Biochemist: Our target is uL18, an archaeal protein of the large ribosomal subunit that helps anchor the 5S ribosomal RNA. The binder is a 91-residue minibinder made of four helices.
Target sequence: MARVFVPYKRKQKGRTDYKKRLKLVLSKKPRIVIRKSLKSMNVQLVQYTEKGDKVLLCASSHDIEKMGWKYRSNSIPACYLIGILFGKKMKQAKQEDGVVDIWFYPSTKGSRLYGTIKGIIDAGIEVNAKDVMFPRQERLEGKHIAAIAKKNPNNFSRYNKENLKADDLPKQVEALKKKILENG
Starting binder sequence: HPEPVSFKSEEEAKRAAKEIAPKMLPAVIKLLEGNEPLTPEEKRILKRGFRIADFIRYISGKNADYLLIHLIKNKGGNKKAQELFEKHENQ

Co-folded model of the target and the binder:
Amino acid sequence: MARVFVPYKRKQKGRTDYKKRLKLVLSKKPRIVIRKSLKSMNVQLVQYTEKGDKVLLCASSHDIEKMGWKYRSNSIPACYLIGILFGKKMKQAKQEDGVVDIWFYPSTKGSRLYGTIKGIIDAGIEVNAKDVMFPRQERLEGKHIAAIAKKNPNNFSRYNKENLKADDLPKQVEALKKKILENG
Amino acid sequence: HPEPVSFKSEEEAKRAAKEIAPKMLPAVIKLLEGNEPLTPEEKRILKRGFRIADFIRYISGKNADYLLIHLIKNKGGNKKAQELFEKHENQ
């Protein structure tokens, strides 16, 4: 019977501070759990207990779609907006900070994961993350995708079928961001 | 570089967690008190215990750090250790 191994991403972090890990578990602070898939992003605020997990809050690709987002929901701008929505929900629930839990995903600079974290921070939540890890502002705002679409229009056929223009993406990001922050 | 952990199932990993948890208690006490450095053996046991927790989280999706600490408190338990854990809870 074959044995199972954890993907060993933590080898690169051979300086794991077990004292901090232990104290964090004993504090029982809720965790910001970010889960991604090929097509979506999901963020949960989870209180761990000895008997099981309790989900306090969530925000996902589905939530921004319900608010009128029609572009790809797994893109960096979409993940940024999901992060803003989640952070706004935390503020409304009087949760001012949280400990991010990135599962076993690699901690990749400029990734959808860090786009989501940046959105949480921009909504006013204190999160321990390094600025260098975040996508550039132009990517968060959708300007990078818009520029690529001008150079490679055939790669964006789904947008054309839904009568969406990639050039409008930065405007739509800004509009939804304002809507989320204003309604909160 | 610490040896990676592997198991055939979640149940095998949970049994390993129950077995190692009492052995982790001296290292955990030292970390919380801060009075003494860990011995090489205490470091090895601590690392293995948390790697078992990592395995359980990988296959189950649940953060097993809480299970591991629960096991340490209840399976390794002396009264002094329980008081120390309570001191650090909710800080």
């Amino acid at each position: 019977m074959a044995r199972v191994f954890v993907p060993y991403k933590r080898k690169q972090k051979g300086r794991t501070d077990y004292k901090k890990r232990l104290k964090l578990v004993l504090s029982k602070k809720p965790r910001i759990v970010i889960r991604k898939s090929l097509k979506s992003m999901n963020v949960q605020l989870v209180q761990y207990t000895e008997k099981g997990d309790k989900v306090l809050l969530c925000a996902s690709s589905h939530d921004i779609e319900k608010m009128g987002w029609k572009y790809r929901s797994n893109s960096i701008p979409a993940c940024y907006l999901i992060g803003i929505l989640f952070g706004k929900k935390m503020k409304q629930a009087k949760q001012e900070d949280g400990v991010v839990d990135i599962w076993f995903y690699p901690s990749t600079k400029g990734s959808r994961l860090y786009g989501t974290i940046k959105g949480i921070i921009d909504a006013g939540i204190e999160v321990n993350a390094k600025d260098v890890m975040f996508p550039r502002q132009e990517r968060l705002e959708g300007k990078h995708i818009a520029a690529i679409a001008k150079k490679n229009p055939n790669n964006f056929s789904r947008y054309n079928k839904e009568n969406l223009k990639a050039d409008d993406l930065p405007k739509q990001v800004e509009a939804l961001k304002k809507k989320i922050l204003e309604n909160g | 570089h610490p040896e990676p952990v592997s198991f055939k199932s979640e149940e095998e990993a949970k049994r390993a967690a129950k077995e190692i948890a009492p052995k982790m208690l001296p290292a955990v006490i030292k970390l919380l008190e801060g009075n003494e450095p860990l011995t090489p053996e205490e470091k090895r046991i601590l690392k293995r215990g948390f790697r078992i927790a990592d395995f359980i989280r990988y296959i189950s999706g649940k953060n097993a750090d809480y299970l591991l600490i629960h096991l340490i408190k209840n399976k390794g338990g002396n009264k002094k250790a329980q008081e120390l854990f309570e001191k650090h809870e909710n800080q």
Where on the target does the binder sit?

Structural biologist: On a surface with three parts. One is a target helix carrying R15, Y18, K19, R21, L22, K23 and V25, and ending near L26. Beside it are strands with R31, R35, Y48 and D101. The edge is made of loops: R3 to Y8, K28, E50, W103 and F104. So it is rich in positive charge, with greasy and aromatic patches between. Both the structures and the effects we discuss come from a prediction model's view of the interface; no experiment has confirmed them.

Biochemist: The starting design is our first template. Do L31R in helix 1 and K47Q and F50L in helix 2 together bring about stronger binding?

Structural biologist: No, predicted binding weakens, so the template stays. Its L31 rests against the target's Y18, K19 and L22, while R31 keeps only K19. Q47 still touches Y18 and gains an H-bond to it, and L50 holds the same Y18 and R21 contacts as F50. A likely reason is that a positive arginine suits a spot beside a target lysine poorly, though the three mutations aren't separated.

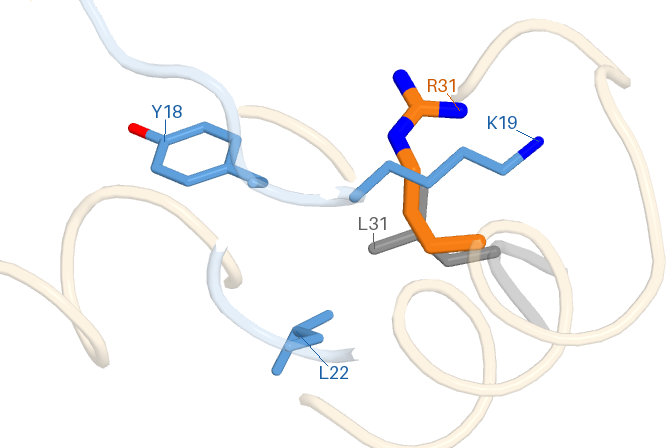
Close-up of L31R with target residues Y18, K19 and L22; the old side chain is gray, the new one orange and the target's residues blue. Throughout, dashed lines are the polar contacts of just the one model drawn; some don't hold up in repeat predictions, and the text doesn't count them.

Biochemist: Is binding enhanced by Y66Q in helix 3 with H88Y in helix 4?

Structural biologist: No, it is essentially unaltered in the prediction, and the template stays. Y66 lies against the target's V25 and Y48. Q66 keeps both, reaches T49 and adds a side-chain H-bond to the backbone of V25. Y88 stays on K23 and L26, as H88 does. Elsewhere, the binder's S6 loses an H-bond to R3. The largely preserved contacts probably account for the small effect.

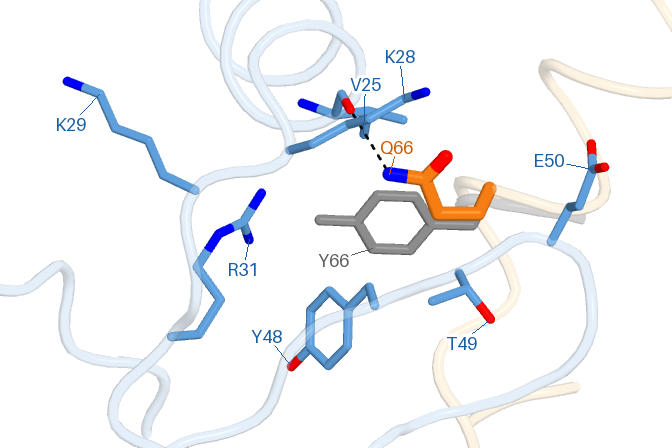
Close-up of Y66Q with target residues V25, K28, K29, R31, Y48, T49 and E50.

Biochemist: How is the favourability of binding affected by Y58P in helix 2 plus E89K in helix 4?

Structural biologist: It goes down sharply, by prediction, and the template is kept. There, Y58 touches the target's V4, V6, P7 and F104, and E89 sits against L26. With both mutations the model can't place the binder reliably, so there are no new contacts to read. Proline fits badly inside a helix, which may be the cause, but E89K can't be ruled out.

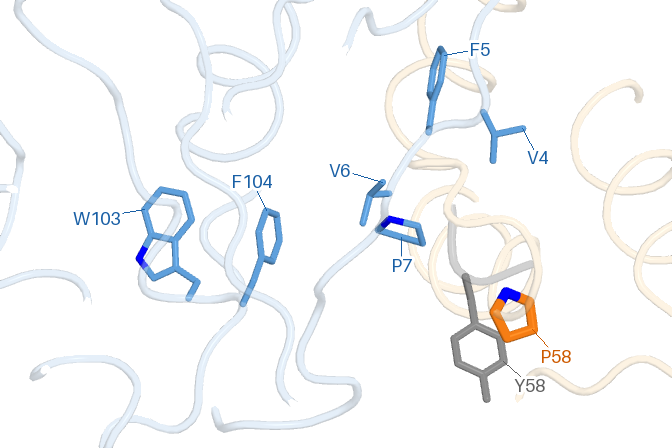
Close-up of Y58P with target residues V4, F5, V6, P7, W103 and F104.

Biochemist: Is the design with S6E in the first loop, H70K in helix 3 and E89Q in helix 4 a poorer binder than the template?

Structural biologist: No, it is modelled as an equivalent binder, and the template doesn't change. E6 keeps the backbone H-bond to the target's R3 and gains a backbone pairing with V4, but loses S6's other H-bond to R3 and its contact with F5. K70 now lies against E50, which H70 hardly reaches. Q89 keeps L26 and adds K28. Gains and losses may simply offset each other.

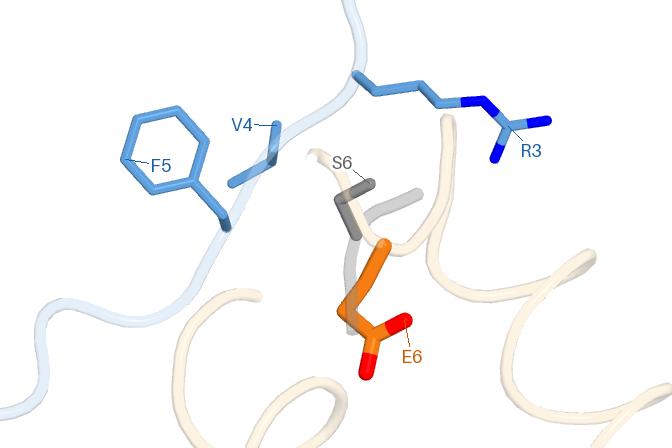
Close-up of S6E with target residues R3, V4 and F5.

Biochemist: What's the verdict on F55Y in helix 2, Y66R in helix 3 and H88Y in helix 4?

Structural biologist: Neutral. Predicted binding is unchanged, and so is the template. Y55 keeps F55's contacts with the target's V4 and V6, and Y88 keeps those of H88. R66 forms a salt bridge with E50 but also comes near the like-charged K28, so attraction and repulsion may cancel. Away from the mutations, the binder's F7 loses its backbone pairing with V4 and E12 its salt bridge with R3.

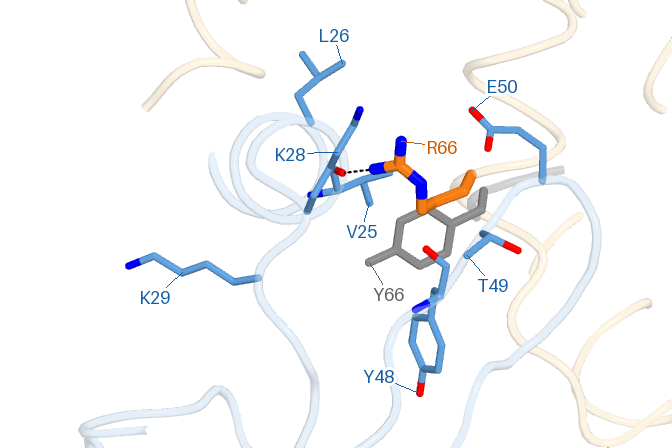
Close-up of Y66R with target residues V25, L26, K28, K29, Y48, T49 and E50.

Biochemist: Say what L31F in helix 1, D54T in helix 2 and N63H in the following loop do to the interaction.

Structural biologist: They are predicted to loosen it badly, so the template holds. In it, L31 covers the target's Y18, K19 and L22, D54 makes a salt bridge with R21 and touches F104, and N63 has only marginal contact. The mutant complex has no dependable placement. Threonine has no charge to offer R21, a plausible cause, but the trio isn't separated.

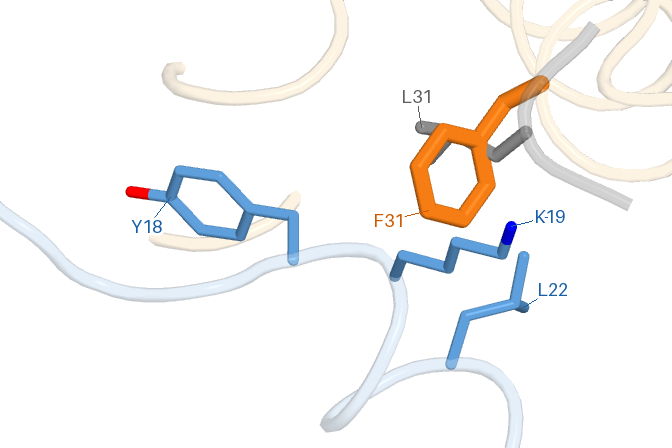
Close-up of L31F, laid onto the earlier design's pose, with target residues Y18, K19 and L22.

Biochemist: Does pairing F7Y with K8I, both in the first loop, bring about stronger binding than the template's?

Structural biologist: Yes, stronger binding is predicted, and this design becomes the template. Y7 keeps F7's backbone pairing with the target's V4. K8 sits near the like-charged R3, whereas I8 rests against it. The binder's Y66 also reaches T49, but S6 loses an H-bond to R3 and G61 its backbone H-bond to R35. With contacts both won and lost, the reason for the gain stays open.

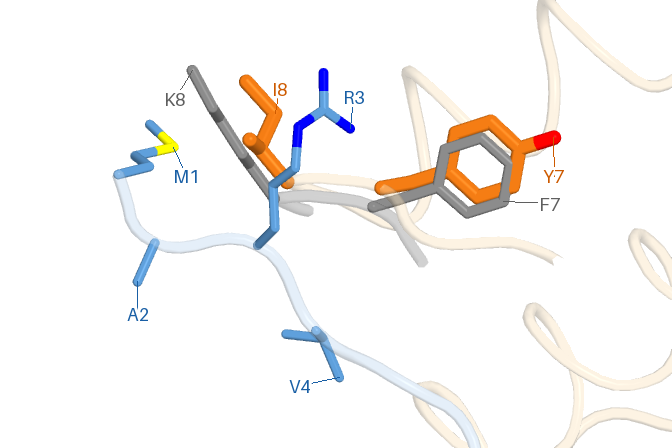
Close-up of F7Y and K8I with target residues M1, A2, R3 and V4.

Biochemist: Is binding enhanced by L31M in helix 1 with F85E in helix 4?

Structural biologist: No, it is predicted to be diminished, and the template stays. M31 keeps all of L31's contacts: the target's Y18, K19 and L22. F85 lies on L26, but E85 loses that and only grazes K28. The binder's L32 and E89 also leave L26, and Y7 loses its pairing with V4, while H88 gains an H-bond to the backbone of S27. A charged glutamate probably suits greasy L26 poorly, though L31M may contribute.

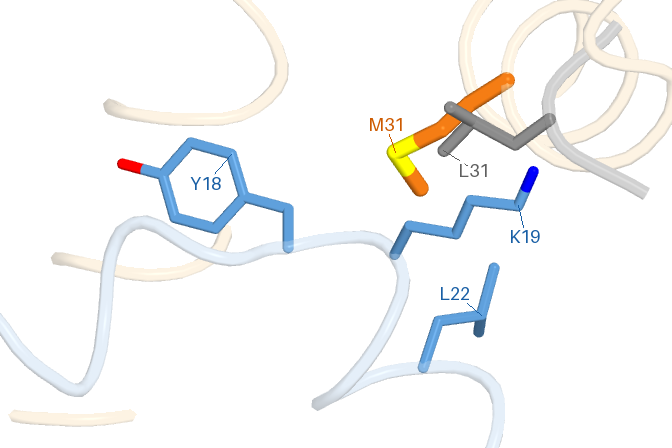
Close-up of L31M with target residues Y18, K19 and L22.

Biochemist: How is favourability affected by P4L in the first loop, E12L in helix 1 and I59V in helix 2?

Structural biologist: It goes down in the model, so the template is unchanged. E12 has a salt bridge with the target's R3, and L12 has no steady contact. Position 4 touches nothing steadily before or after, and I59's faint contact with V4 disappears in V59. Y7 also loses its pairing with V4, and F55 its contact with V6. The contacts don't show which mutation matters.

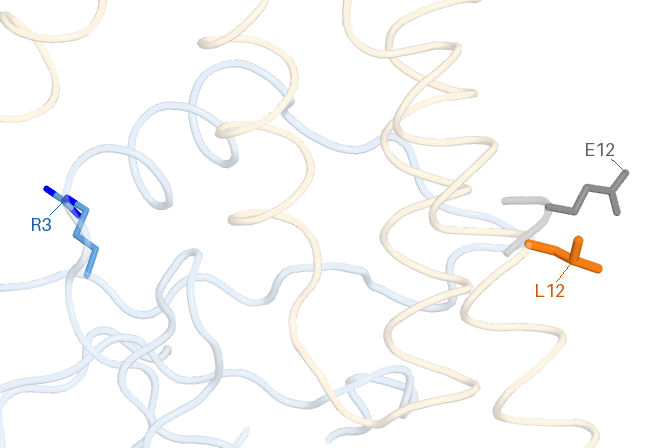
Close-up of E12L with target residue R3.

Biochemist: Is the design with L31I in helix 1 and Y58F in helix 2 a poorer binder than the template?

Structural biologist: Yes, a poorer binder by prediction, and the template remains. I31 keeps the target's K19 and L22 but loses Y18. F58 keeps F104 but loses V4, V6 and P7, although phenylalanine differs from tyrosine only by a hydroxyl. The binder's Y7 also loses its V4 pairing. Reduced contact at both mutated positions may explain the drop, without showing how much each contributes.

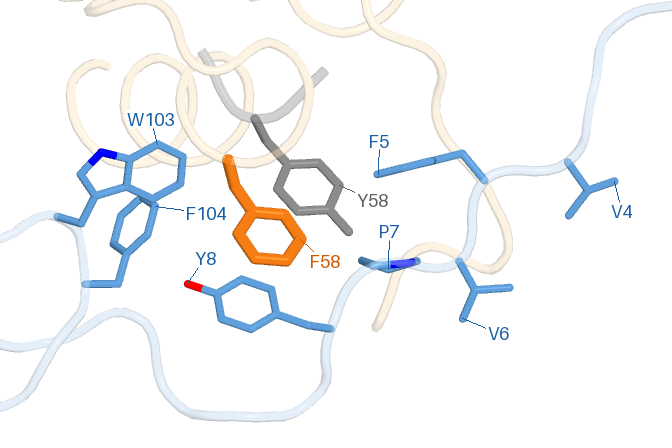
Close-up of Y58F with target residues V4, F5, V6, P7, Y8, W103 and F104.

Biochemist: What's the verdict on E3Q in the first loop and K47E in helix 2?

Structural biologist: Unfavourable, with weaker predicted binding; the template stands. Position 3 has no steady contact either way, and both K47 and E47 lie against the target's Y18. The binder's overall pose shifts, however, costing Y7 its pairing with V4 and F55 its contact with V6. An acid might be expected to suit such a positive surface, so the local contacts leave this result unexplained.

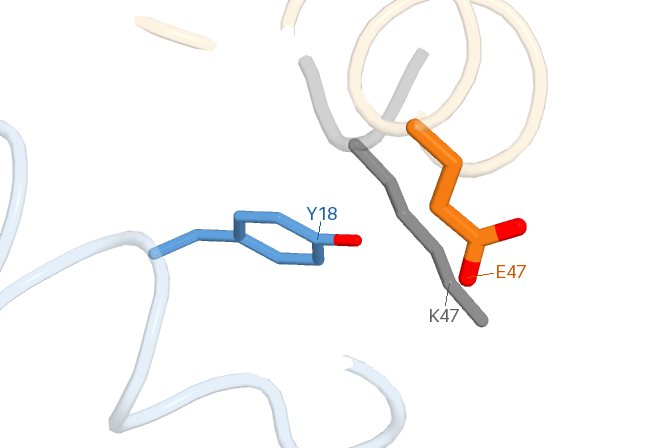
Close-up of K47E with target residue Y18.

Biochemist: Say what R51V and D54A in helix 2, with E89D in helix 4, do to the interaction.

Structural biologist: They loosen it greatly, according to the prediction, and the template is retained. Its D54 makes a salt bridge with the target's R21, E89 rests on L26, and R51 has only slight contact with K11. The mutant gives no trustworthy complex to inspect. Alanine can't answer R21's charge, which may be the main loss, but the other two mutations could share the blame.

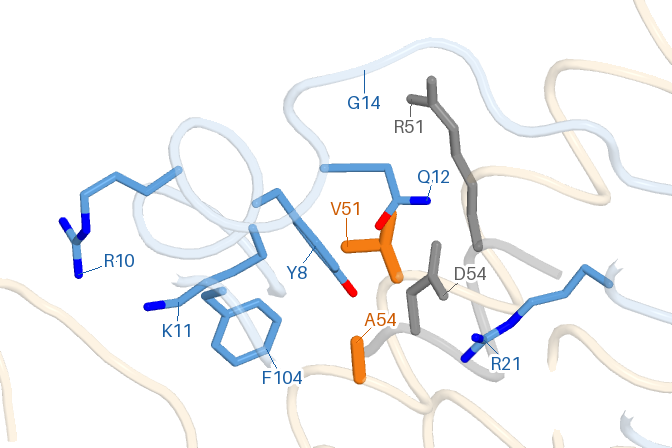
Close-up of D54A and R51V with target residues Y8, R10, K11, Q12, G14, R21 and F104.

Biochemist: Do P4H in the first loop and D65L in helix 3 bring about stronger binding?

Structural biologist: No, predicted binding weakens severely, and the template stays. D65 touches the target's R21 and V25 and forms a salt bridge with R21. L65 keeps the touch but not the salt bridge, probably a real cost beside an arginine. H4 gains contact with Y8, and the binder's G61 and N63 gain H-bonds, yet K47 leaves Y18 and Y66 loses its H-bond to R31. P4H's share is unknown.

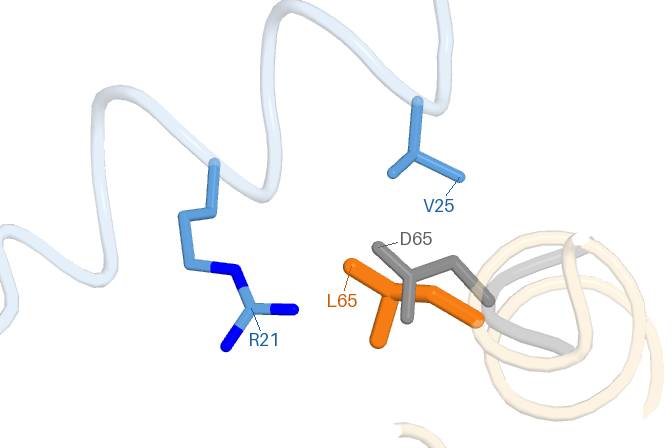
Close-up of D65L with target residues R21 and V25.

Biochemist: Is binding enhanced by Y7F in the first loop, R57Y in helix 2 and I69L in helix 3?

Structural biologist: Yes, it is predicted to be enhanced, and this design becomes the template. F7 keeps the backbone pairing with the target's V4. R57 has a salt bridge with D101 and touches W103, but sits near like-charged R31. Y57 instead H-bonds to D101, makes a backbone H-bond to W103, and lies against R15, D101, W103 and F104. L69 trades L22 for L26 and keeps V25. An aromatic ring probably suits W103 and F104, though the gain belongs to the trio.

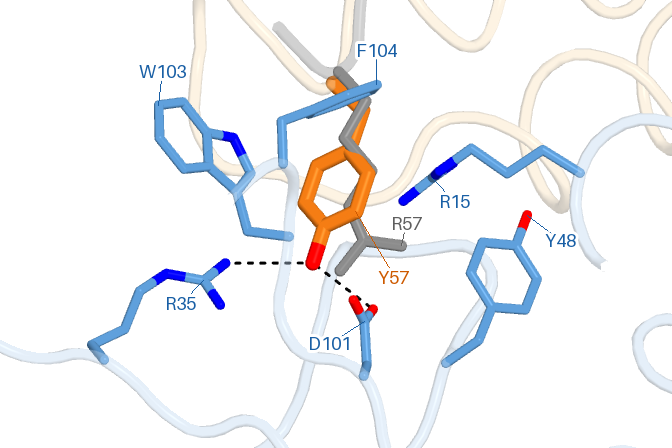
Close-up of R57Y with target residues R15, R35, Y48, D101, W103 and F104.

Biochemist: How is favourability affected by I8K in the first loop with E12V in helix 1?

Structural biologist: It goes up, by prediction, and the pair is carried forward as the template. Neither new side chain has a steady contact: I8's slight touches on the target's M1, A2 and R3 vanish, as does E12's salt bridge with R3. Elsewhere, S6 gains an H-bond to the backbone of V4 and N63 one to D101, while F7 loses its pairing with V4. The direct contacts don't explain the improvement.

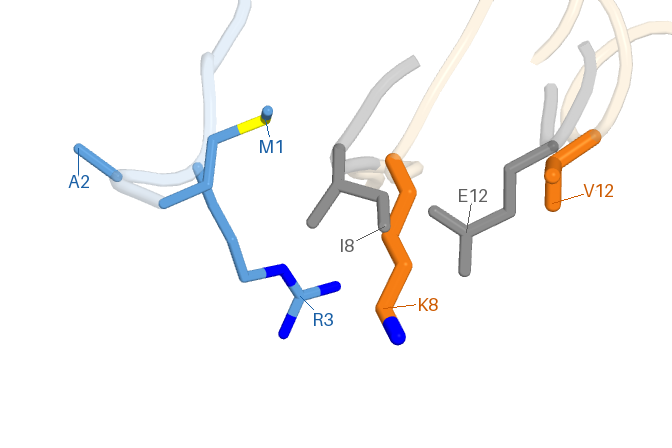
Close-up of I8K and E12V with target residues M1, A2 and R3.

Biochemist: Is the design with D54R in helix 2 and L69V in helix 3 a poorer binder than the template?

Structural biologist: Yes, a far poorer one by prediction, so the template stays. Its D54 makes salt bridges with the target's R15 and R21, H-bonds to Y8 and touches F104, while L69 lies on V25 and L26. The mutant complex can't be placed with confidence. Arginine would probably repel those two target arginines, but L69V isn't tested apart from it.

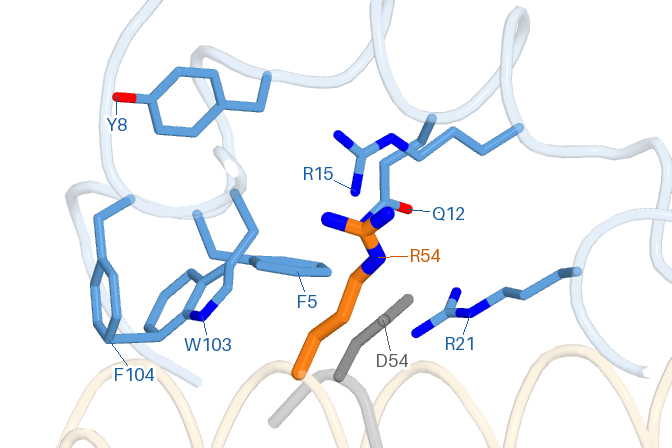
Close-up of D54R with target residues F5, Y8, Q12, R15, R21, W103 and F104.

Biochemist: Which design comes out best overall?

Structural biologist: The one carrying I8K and E12V, predicted to bind far better than the starting design. Positions 7 and 8 are back to their original F and K, so the net changes are E12V, R57Y and I69L.
Final binder sequence: HPEPVSFKSEEVAKRAAKEIAPKMLPAVIKLLEGNEPLTPEEKRILKRGFRIADFIYYISGKNADYLLLHLIKNKGGNKKAQELFEKHENQ

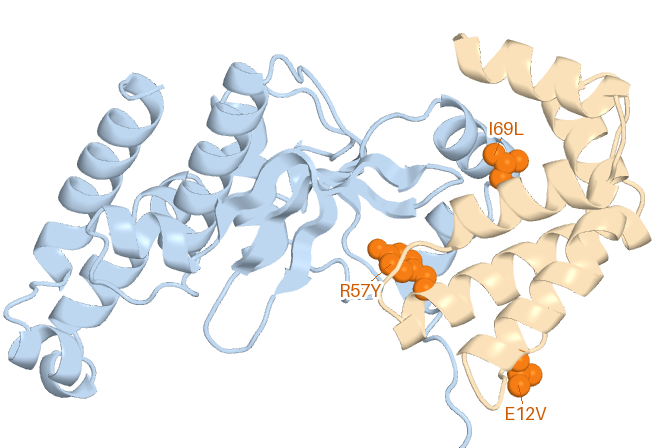
The whole final complex, with the target in pale blue, the binder in pale orange and the side chains that differ from the start as orange spheres.

Biochemist: So what does this target want from a binder?

Structural biologist: Above all, the predictions favor acids facing its arginines. D54 meets R15 and R21, and D65 meets R21. Replacing D54 with T, A or R, or D65 with L, always comes with a large predicted loss, though always alongside other mutations.

Next come greasy and aromatic side chains. Leucine at 31 covers Y18 and K19, and R, F, M and I there all appear in weaker designs. Y58 serves the V4, V6 and F104 patch better than P or F appears to. F85 suits L26, and Y57 suits D101, W103 and F104.

Biochemist: Where is there freedom, and what should be avoided?

Structural biologist: Position 66 accepts Q or R, and 88 accepts Y, with little predicted change. S6E and H70K also look tolerable. F or Y at 7 and K or I at 8 all occur in improved designs. The E12 salt bridge with R3 seems dispensable, since V12 sits in the best design, although L12 appears in a weaker one. K47 is best left alone, for reasons still unclear.

The predictions disfavor positive charge facing R15 and R21, an acid at 85 against L26, and proline within helix 2. Because every design here combines mutations, these are leanings, and single mutations would be the way to test them.